FlhD from Ralstonia pickettii is a transcriptional regulator of flagellar genes. The site considered here is mostly helical and mixes charged and nonpolar side chains, with a short loop joining two of its helices.

Target sequence: MEATSLLSEIRSLNIAYLRLARRLLATDQALATTALGISQSMGEALLTLDEEACVRMAQTNLFLCRIHFDDRVLAALLAGPRLELLESPASAGKAAPAIA

The binder is an antibody Fv with this starting sequence: VH: EVQLLESGGGLVQPGGSLRLSCAASGFTFEDYTMSWVRQAPGKGLEWVSSIYSYDDYTYYADSVKGRFTISRDNSKNTLYLQMNSLRAEDTAVYYCARSDVDEYDSYTYRGVWGQGTTVTVSS VL: QAVLTQPASLSASPGASASLTCTLRSGYSVRHIHIYWYQQKPGSPPQYLLRYQSDSIKQQGSGVPSRFSGSKDASANAGILLISGLQSEDEADYYCMINHADDQVFGGGTKLTVL

The predicted pose of the binder on its target:
């Protein structure tokens, strides 16, 4: 159950992610490619996949979506309730709280 | 053998409702994505709706969203299309289609079609 | 305007070749799409012919003769169905289809006449 059920959950999450990604791309492709972290060419490719192809792409043992934050930002988030400090990578180095 | 047989078409007034059925045989019905595709008299093909095998997730063409509902009953091997708020432009032959995939391909195509059922929406 | 544009009719002689185009509207790119082709004869439902994305990513329908093939014209933003060695039974309506987000979009169809 445990390993097989976790793979099934990952696949379900991947399918939901691809469905949302295609809808975002169809709504505003420039915004969606920035939000998804993909090239415009890849966004065009995703828009042309049929649903069965998306389901098959989703059946990898890997998460298709990723946590965007690096370990330093993640560690800050895990350490306390100071969530208002979520910044871009360029800003994180200057605006990061120096709290230990 | 693999067969799809549509039924439930007929003459209906604008604003009326119809429910189309597609009886499937010769294959494991729940394993296949199913679609409705229509063709107005003398016109081209128009995709209407699909229901996917993985999780019965549904998609609709913009022209029918909110008015049509695709569903299936796997215990009866039957695909349905509930059509509400019908308009003259919904007049068409409605085809039921099964999505197939080749052994070496990950992309599906409409490999099995029924003969269609005719819906006429007229005052 | 229409997402896919196909010429309404095309005529060609037996034994010749026909090129049936499927042009994407401005704002769409043919580059990565998979273009599906269907044949329909009068009084019959459509039949699947082939799918083309590139020469390395394509699929021929079961029993479809190799004289049917796909290609693309990137400068015209179009998919192409090539039918070589035309036979009288090739006289039919031909539809292209693509997936775009939640939608499956057909072209308007081309009536091919073999004279």
């Amino acid at each position: 159950m445990e390993a097989t059920s976790l793979l099934s959950e990952i696949r379900s999450l991947n399918i939901a992610y691809l469905r949302l990604a295609r809808r975002l791309l169809a709504t505003d492709q420039a915004l969606a490619t920035t939000a998804l972290g993909i090239s415009q060419s890849m966004g065009e490719a995703l828009l042309t996949l049929d649903e069965e192809a998306c389901v098959r792409m989703a059946q990898t043992n890997l998460f298709l979506c990723r946590i965007h934050f690096d370990d330093r930002v993640l560690a800050a988030l895990l350490a306390g309730p100071r969530l208002e400090l979520l910044e871009s990578p360029a800003s994180a180095g200057k605006a990061a709280p120096a709290i230990a | 053998e693999v067969q799809l047989l549509e039924s439930g078409g007929g003459l209906v007034q604008p604003g009326g409702s119809l429910r189309l059925s597609c009886a499937a045989s010769g294959f494991t019905f729940e394993d296949y994505t199913m679609s409705w595709v229509r063709q107005a008299p003398g016109k081209g093909l128009e995709w209407v709706s699909s229901i996917y095998s993985y999780d019965d997730y549904t998609y609709y063409a913009d022209s029918v969203k909110g008015r049509f509902t695709i569903s299936r009953d796997n215990s009866k091997n039957t695909l349905y299309l509930q059509m509400n708020s019908l308009r003259a432009e919904d007049t068409a032959v409605y085809y039921c289609a099964r999505s197939d995939v080749d052994e070496y391909d990950s992309y599906t195509y409409r490999g099995v079609w029924g003969q269609g059922t005719t819906v006429t929406v007229s005052s | 305007q229409a997402v896919l544009t196909q010429p309404a009719s095309l005529s060609a002689s037996p034994g010749a070749s026909a090129s049936l185009t499927c042009t994407l509207r401005s704002g769409y790119s043919v580059r990565h799409i998979h273009i599906y082709w269907y044949q329909q004869k009068p009084g019959s439902p459509p039949q699947y012919l082939l799918r083309y994305q590139s020469d390395s990513i394509k699929q021929q329908g079961s029993g479809v003769p190799s004289r049917f093939s796909g290609s693309k014209d990137a400068s015209a933003n179009a998919g192409i169905l090539l039918i070589s060695g035309l036979q009288s039974e090739d006289e039919a309506d031909y539809y292209c289809m693509i997936n775009h987000a939640d939608d499956q979009v057909f072209g308007g169809g081309t009536k091919l006449t073999v004279l």

Binder residues carry the prefix H: for the heavy chain or L: for the light chain, and target residues have no prefix. Numbering runs sequentially along each chain. All structures and outcomes come from computational prediction, and none is measured. Each variant is built on the working design, the best so far, and compared with it. At first this is the starting sequence, which cannot be placed confidently on FlhD.

## Design 1

H:Y52K/L:D102Y puts a lysine in CDR-H2 and replaces an acid in CDR-L3 with a ring. Without a reliable pose, neither old residue has assignable contacts. The pair underperforms in silico and is dropped. Its own placement is also uncertain, so no structural reason can be given.

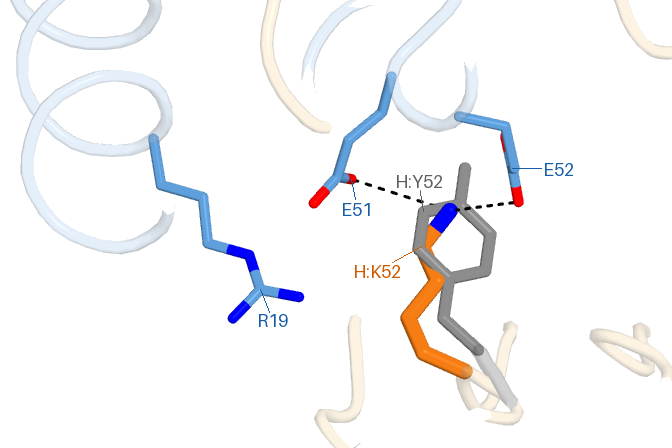
H:Y52K is shown with the old side chain in gray, the new one in orange, and target R19, E51 and E52 in blue. Here and below, any dashes link polar atoms that lie close in one sampled model; some don't hold up in repeat predictions, and the text doesn't count them.

## Design 2

L:N99Y/L:A101L makes CDR-L3 bulkier and more hydrophobic. The calculation disfavors it. The added nonpolar surface brings no dependable pose, and the starting sequence stays.

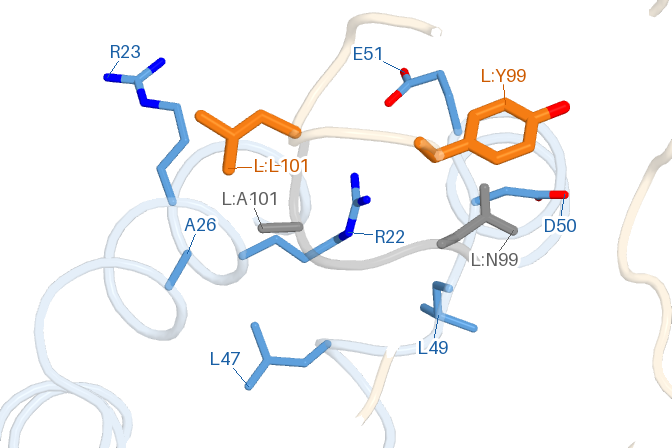
L:N99Y and L:A101L appear with target residues including R22, L47 and D50.

## Design 3

H:Y52N/L:A101Q places polar amides where a CDR-H2 ring and a CDR-L3 methyl group stand. It comes out behind in the prediction, again with no trustworthy contacts to explain why.

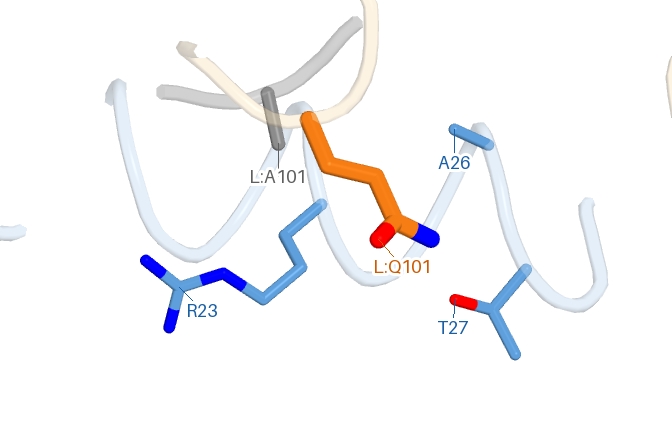
L:A101Q is shown with target R23, A26 and T27, the old binder overlaid on the new pose.

## Design 4

H:T108K/L:H100V adds a long, positive side chain to CDR-H3 and a short, branched one to CDR-L3. This design is predicted to bind more weakly. Its position on FlhD remains unresolved, as does the cause.

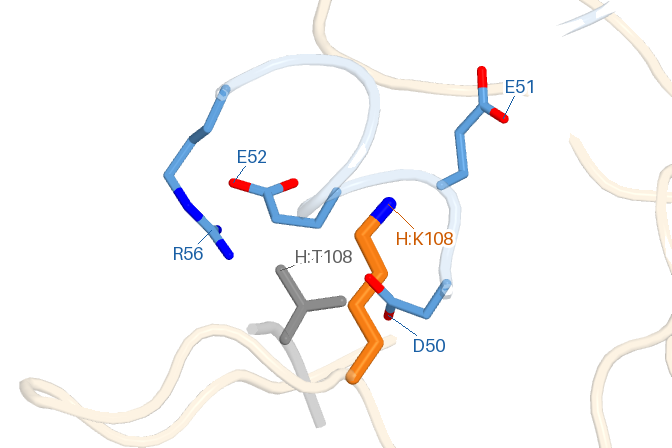
H:T108K appears with target D50, E51, E52 and R56.

## Design 5

H:Y59N/L:H100Y removes a tyrosine from CDR-H2 and introduces one in CDR-L3. It outperforms the starting sequence in silico and becomes the working design.

A pose can now be read. L:Y100 rests against target L47, while H:N59 makes no consistent contact. A broad ring suits a nonpolar leucine, which makes the light-chain edit a plausible contributor, although this pair alone cannot separate the two effects.

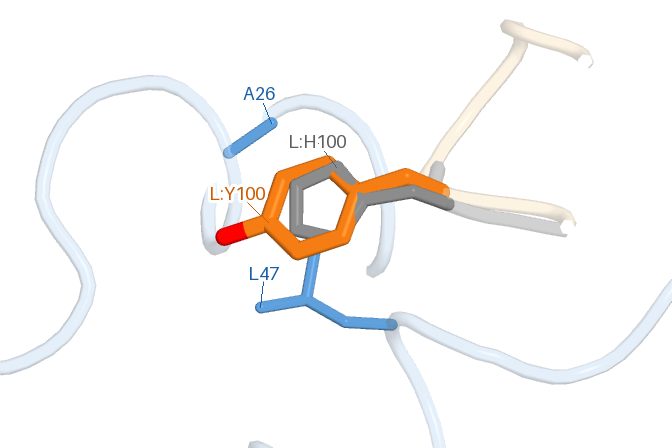
L:H100Y is drawn with target A26 and L47.

## Design 6

H:T33S/H:N59Y trims a CDR-H1 threonine that hydrogen-bonds to E52 and restores tyrosine in place of the unengaged asparagine. The prediction is essentially unchanged, so the working design stays.

H:S33 keeps the bond to E52, suggesting that a hydroxyl is enough there. H:Y59 lies against E51 and hydrogen-bonds to R19, R22 and E51. Losses elsewhere may offset this, including the contact of H:Y57 with E51 and of L:H32 with A45.

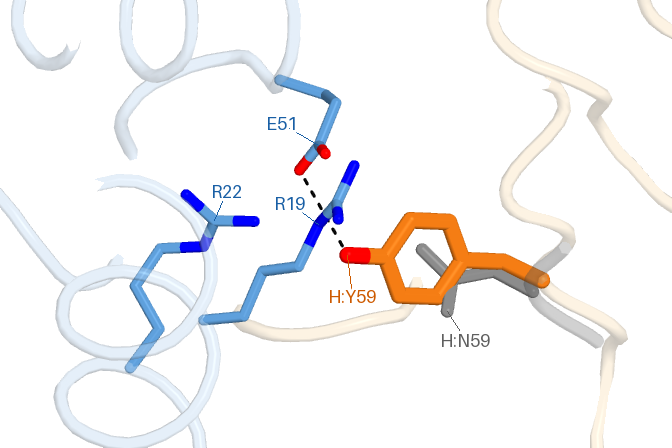
H:N59Y is shown with target R19, R22 and E51.

## Design 7

H:N59Y/H:S106G pairs the same tyrosine with removal of a CDR-H3 side chain that leans on R56. The calculation favors the combination, and both edits carry forward.

H:Y59 packs against E51 and hydrogen-bonds to it, and the H:G106 backbone bonds to R56. H:Y54 also engages E51 and E52, while H:Y57 leaves E51. Tyrosine suits glutamate because its ring can cover the aliphatic stem while its hydroxyl meets the carboxylate. Either edit, or both, could account for the gain.

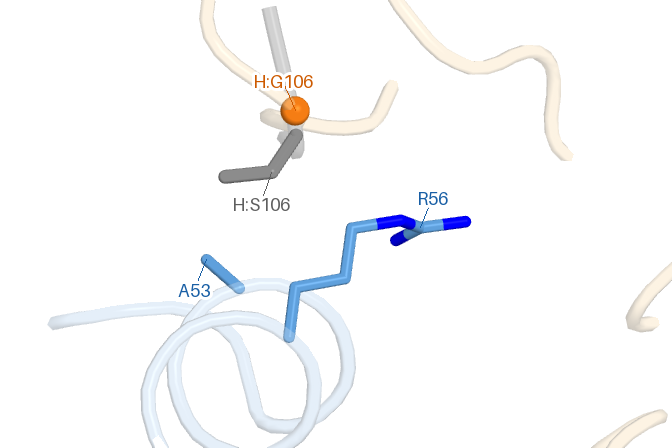
H:S106G appears with target A53 and R56.

## Design 8

L:H34L/L:Y36R changes a CDR-L1 histidine with no lasting target contact and a tyrosine that grazes D50. The design comes out behind in the prediction.

L:R36 forms a salt bridge with D50, and L:L34 stays unengaged. However, H:Y107 loses its packing with L49, and H:Y54 shifts from E51 and E52 to I15. The new charge pair may not repay this disturbance of the surrounding interface.

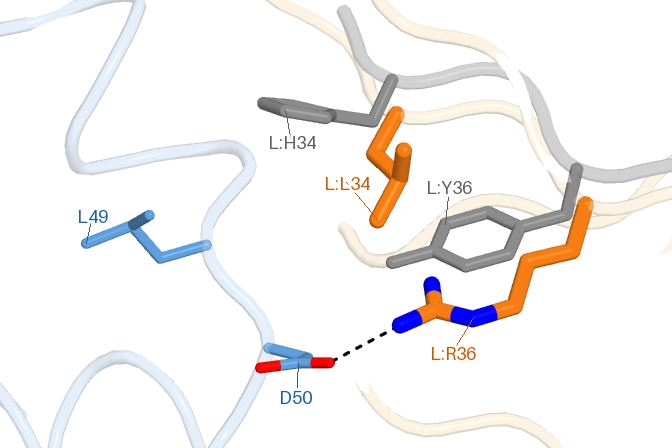
L:H34L and L:Y36R are drawn with target L49 and D50.

## Design 9

H:G106D/L:H32G adds an acid where the backbone bonds to R56 and removes a CDR-L1 ring lying against S41 and E44. Weaker binding is predicted, and neither edit is kept.

H:D106 retains the backbone bond and adds packing and a salt bridge with R56. L:G32 merely brushes T48, and H:Y54 trades E51 and E52 for I15 and Q59. Since the aspartate looks well matched, lost packing at L:32 is the likelier cost.

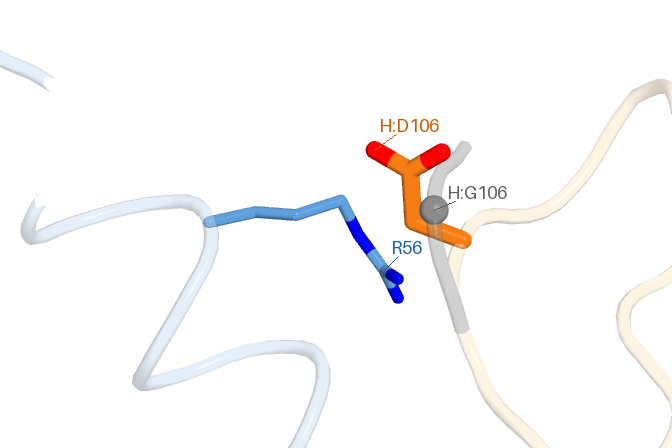
H:G106D is shown with target R56.

## Design 10

H:Y54F/H:Y57G alters two CDR-H2 tyrosines. H:Y54 hydrogen-bonds to E51 and contacts E52 and V55, while H:Y57 lies against R19. The pair underperforms by a wide margin in silico.

No reliable pose remains. Phenylalanine lacks the hydroxyl, and glycine gives up a whole ring and may loosen the loop. Either loss could matter.

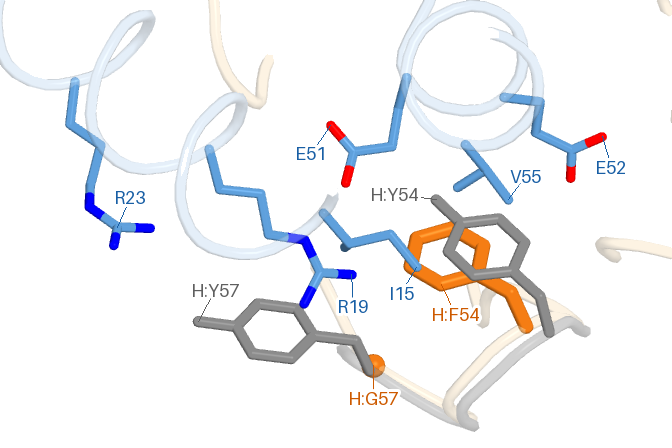
H:Y54F and H:Y57G appear with target residues including R19, E51, E52 and V55.

## Design 11

H:Y52R/L:R31A replaces a ring packed against E51 and E52 and removes the CDR-L1 arginine that pairs with E44. The calculation strongly disfavors it, and the Fv can no longer be placed with confidence.

Although arginine complements glutamate in charge, it may not reproduce the ring's fit. Loss of the E44 salt bridge is another possible cause.

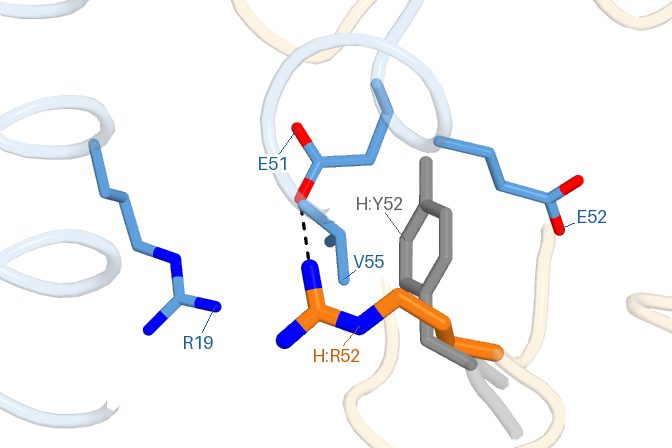
H:Y52R is drawn with target R19, E51, E52 and V55.

## Design 12

L:H32K/L:Y100N exchanges the rings that meet S41 and E44, and L47, respectively, for flexible polar side chains. It is predicted to bind far more weakly.

The pose becomes uncertain. A reasonable inference is that the light chain depends on the packing of at least one of these rings.

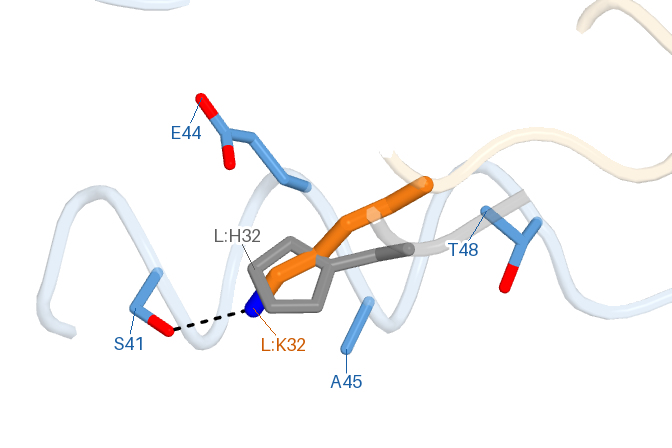
L:H32K appears with target S41, E44, A45 and T48.

## Design 13

L:H32N/L:Y100R replaces the same rings, now with an amide at the position facing S41 and E44 and a positive charge at the one facing L47. The design underperforms in silico.

There is again no dependable pose. A charged group is a poor partner for leucine, though this comparison cannot assign the loss to one edit.

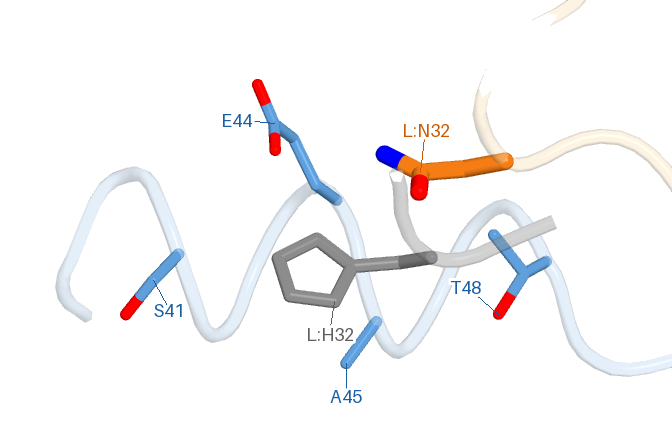
L:H32N is shown with target S41, E44, A45 and T48.

## Design 14

H:T33S/H:T108S removes a methyl group from each of two threonines. H:T33 hydrogen-bonds to E52, while H:T108 in CDR-H3 bonds to D50 and touches E52. This design comes out ahead in the prediction and becomes the working design.

Both serines preserve those contacts, and H:S108 adds a backbone bond to D50. H:V101 now meets E52, H:Y59 bonds to R22, and H:Y54 moves from E52 to I15. The backbone bonds from H:G106 to R56 and L:A101 to R22 disappear. Smaller hydroxyl side chains may let the loops settle closer around D50 and E52.

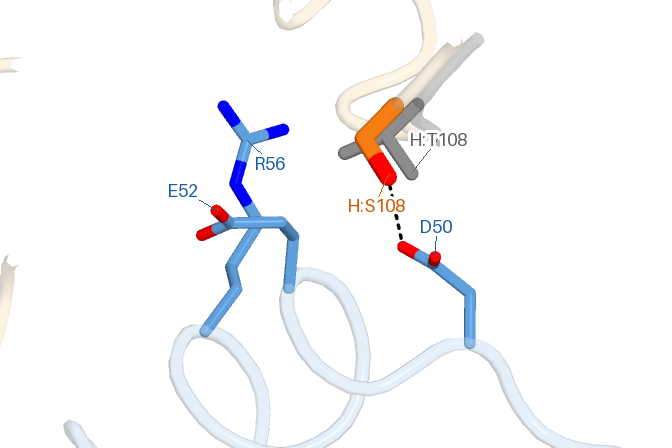
H:T108S is drawn with target D50, E52 and R56.

## Design 15

L:H32Y/L:A101G enlarges a histidine that now bonds to S41 and rests on S41 and A45, and trims an alanine whose backbone bonds to that of L47. The calculation slightly disfavors the pair, which is dropped.

L:Y32 covers S41, E44 and A45 but lacks the hydrogen bond to S41. L:G101 keeps the backbone bond. The missing S41 bond or a more flexible CDR-L3 could explain the small cost.

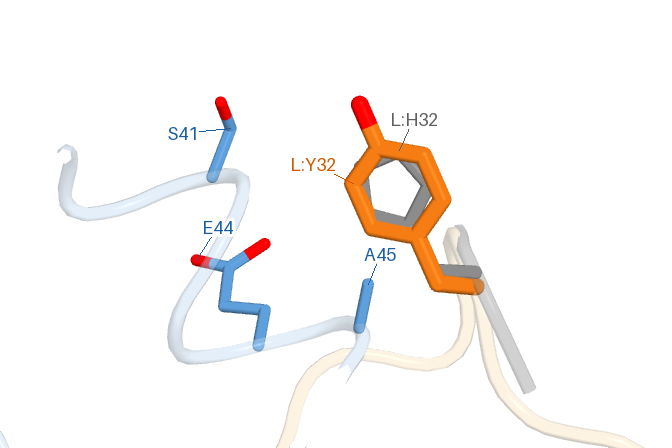
L:H32Y appears with target S41, E44 and A45.

## Design 16

H:D31Y/L:H32Y combines the same edit beside S41 and A45 with replacement of a CDR-H1 aspartate that has no stable target contact. The result is about level in silico, and the working design stands.

H:Y31 finds no steady partner, and L:Y32 packs against S41 and A45. Tyrosine thus appears tolerable at L:32, even without the bond to S41.

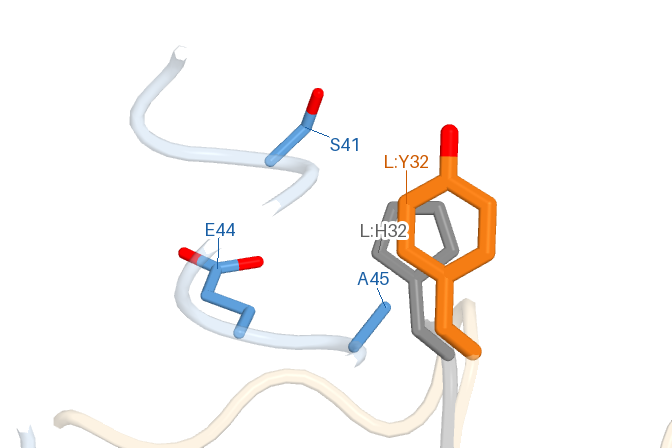
L:H32Y is shown with target S41, E44 and A45.

## Design 17

L:H32Y/L:Y100H again puts tyrosine beside S41 and A45, and returns the ring on L47 to the starting histidine. It probably comes out behind in the prediction and is not kept.

L:Y32 contacts S41, E44 and A45 and makes a backbone bond to T48. L:H100 still touches L47. Because design 16 tolerates L:Y32, suspicion falls on the histidine, whose smaller, more polar ring may cover leucine less well.

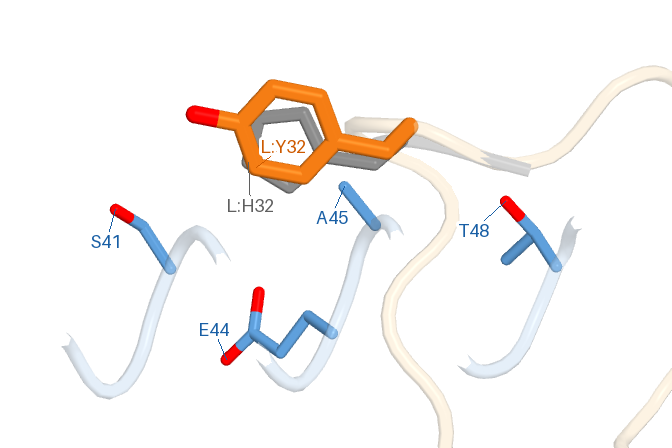
L:H32Y is drawn with target S41, E44, A45 and T48.

## Design 18

H:G106D/L:H32N replaces a glycine that now only skims E52 and R56, along with the histidine at S41 and A45. Predicted binding hardly changes, so neither edit is adopted.

H:D106 packs against A53 and R56, with a backbone bond to the former and a salt bridge to the latter. L:N32 hydrogen-bonds to S41 and touches A45. Tolerance of this pair points toward L:H32G in design 9 and L:Y100R in design 13 as the costly edits, although the working design has changed since then.

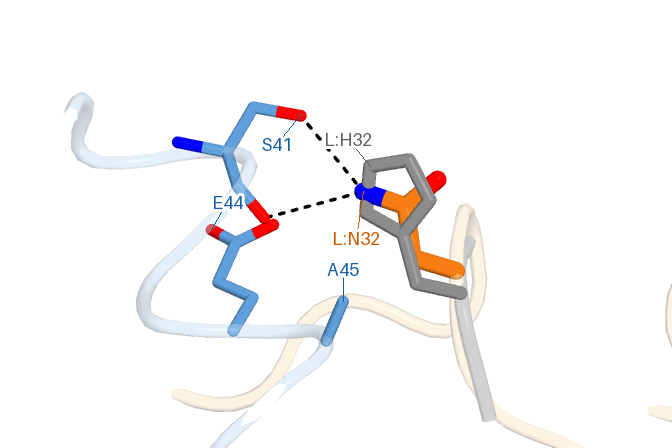
L:H32N appears with target S41, E44 and A45.

## Design 19

H:E103D/L:I33A shortens a CDR-H3 acid at the edge of R56 and a CDR-L1 isoleucine packed against T48. The calculation favors this design, and both edits are kept.

H:D103 remains marginal, and L:A33 still meets T48. Nearby, L:R31 regains its salt bridge with E44 and L:H32 its packing there, while H:Y54 reaches Q59. Alanine may let CDR-L1 sit closer to the helix, but its effect is not isolated.

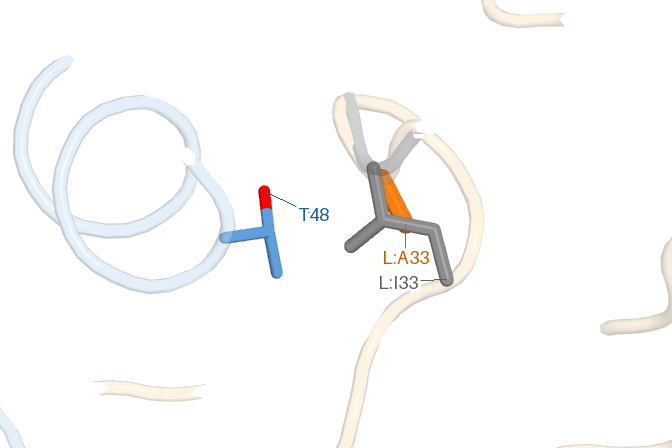
L:I33A is shown with target T48.

## What the predictions favor

Design 19 is the best of the series. It far outperforms the starting sequence in silico, with a moderately confident interface. It carries H:T33S/H:E103D/H:S106G/H:T108S and L:I33A/L:H100Y, with H:59 back at its original tyrosine.

Final sequence: VH: EVQLLESGGGLVQPGGSLRLSCAASGFTFEDYSMSWVRQAPGKGLEWVSSIYSYDDYTYYADSVKGRFTISRDNSKNTLYLQMNSLRAEDTAVYYCARSDVDDYDGYSYRGVWGQGTTVTVSS VL: QAVLTQPASLSASPGASASLTCTLRSGYSVRHAHIYWYQQKPGSPPQYLLRYQSDSIKQQGSGVPSRFSGSKDASANAGILLISGLQSEDEADYYCMINYADDQVFGGGTKLTVL

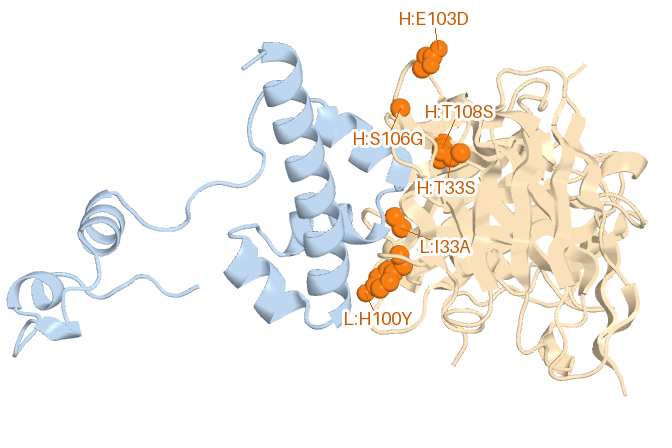
The final complex shows the target in pale blue and the binder in pale orange, with side chains that differ from the start as orange spheres.

Around the acidic stretch D50, E51 and E52, the predictions favor neutral hydrogen-bonding groups and rings. Small hydroxyls at H:33 and H:108 bond to E52 and D50, while H:Y52, H:Y59 and L:Y36 supply packing or further hydrogen bonds. CDR-H2 extends the interface, with H:Y54 on I15, V55 and Q59, and H:Y57 and the acidic H:D55 at R19.

At the nonpolar spots, the favored design uses tyrosines, L:Y100 on L47 and H:Y107 on L49 and A53. Along the helix from S41 to T48, it has arginine at L:31 for E44, a small residue at L:33, and histidine at L:32, where asparagine or tyrosine also appears acceptable. L:A101 holds R22 and L47 through its backbone.

The calculation disfavors designs that strip the CDR-H2 tyrosines at H:52, H:54 and H:57, reduce L:32 to glycine, or put asparagine or arginine at L:100, though each of these changes comes with a second edit. Designs that add a salt bridge at L:36 or H:106 bring no predicted gain, so close fit appears to be a better guide here than charge matching alone.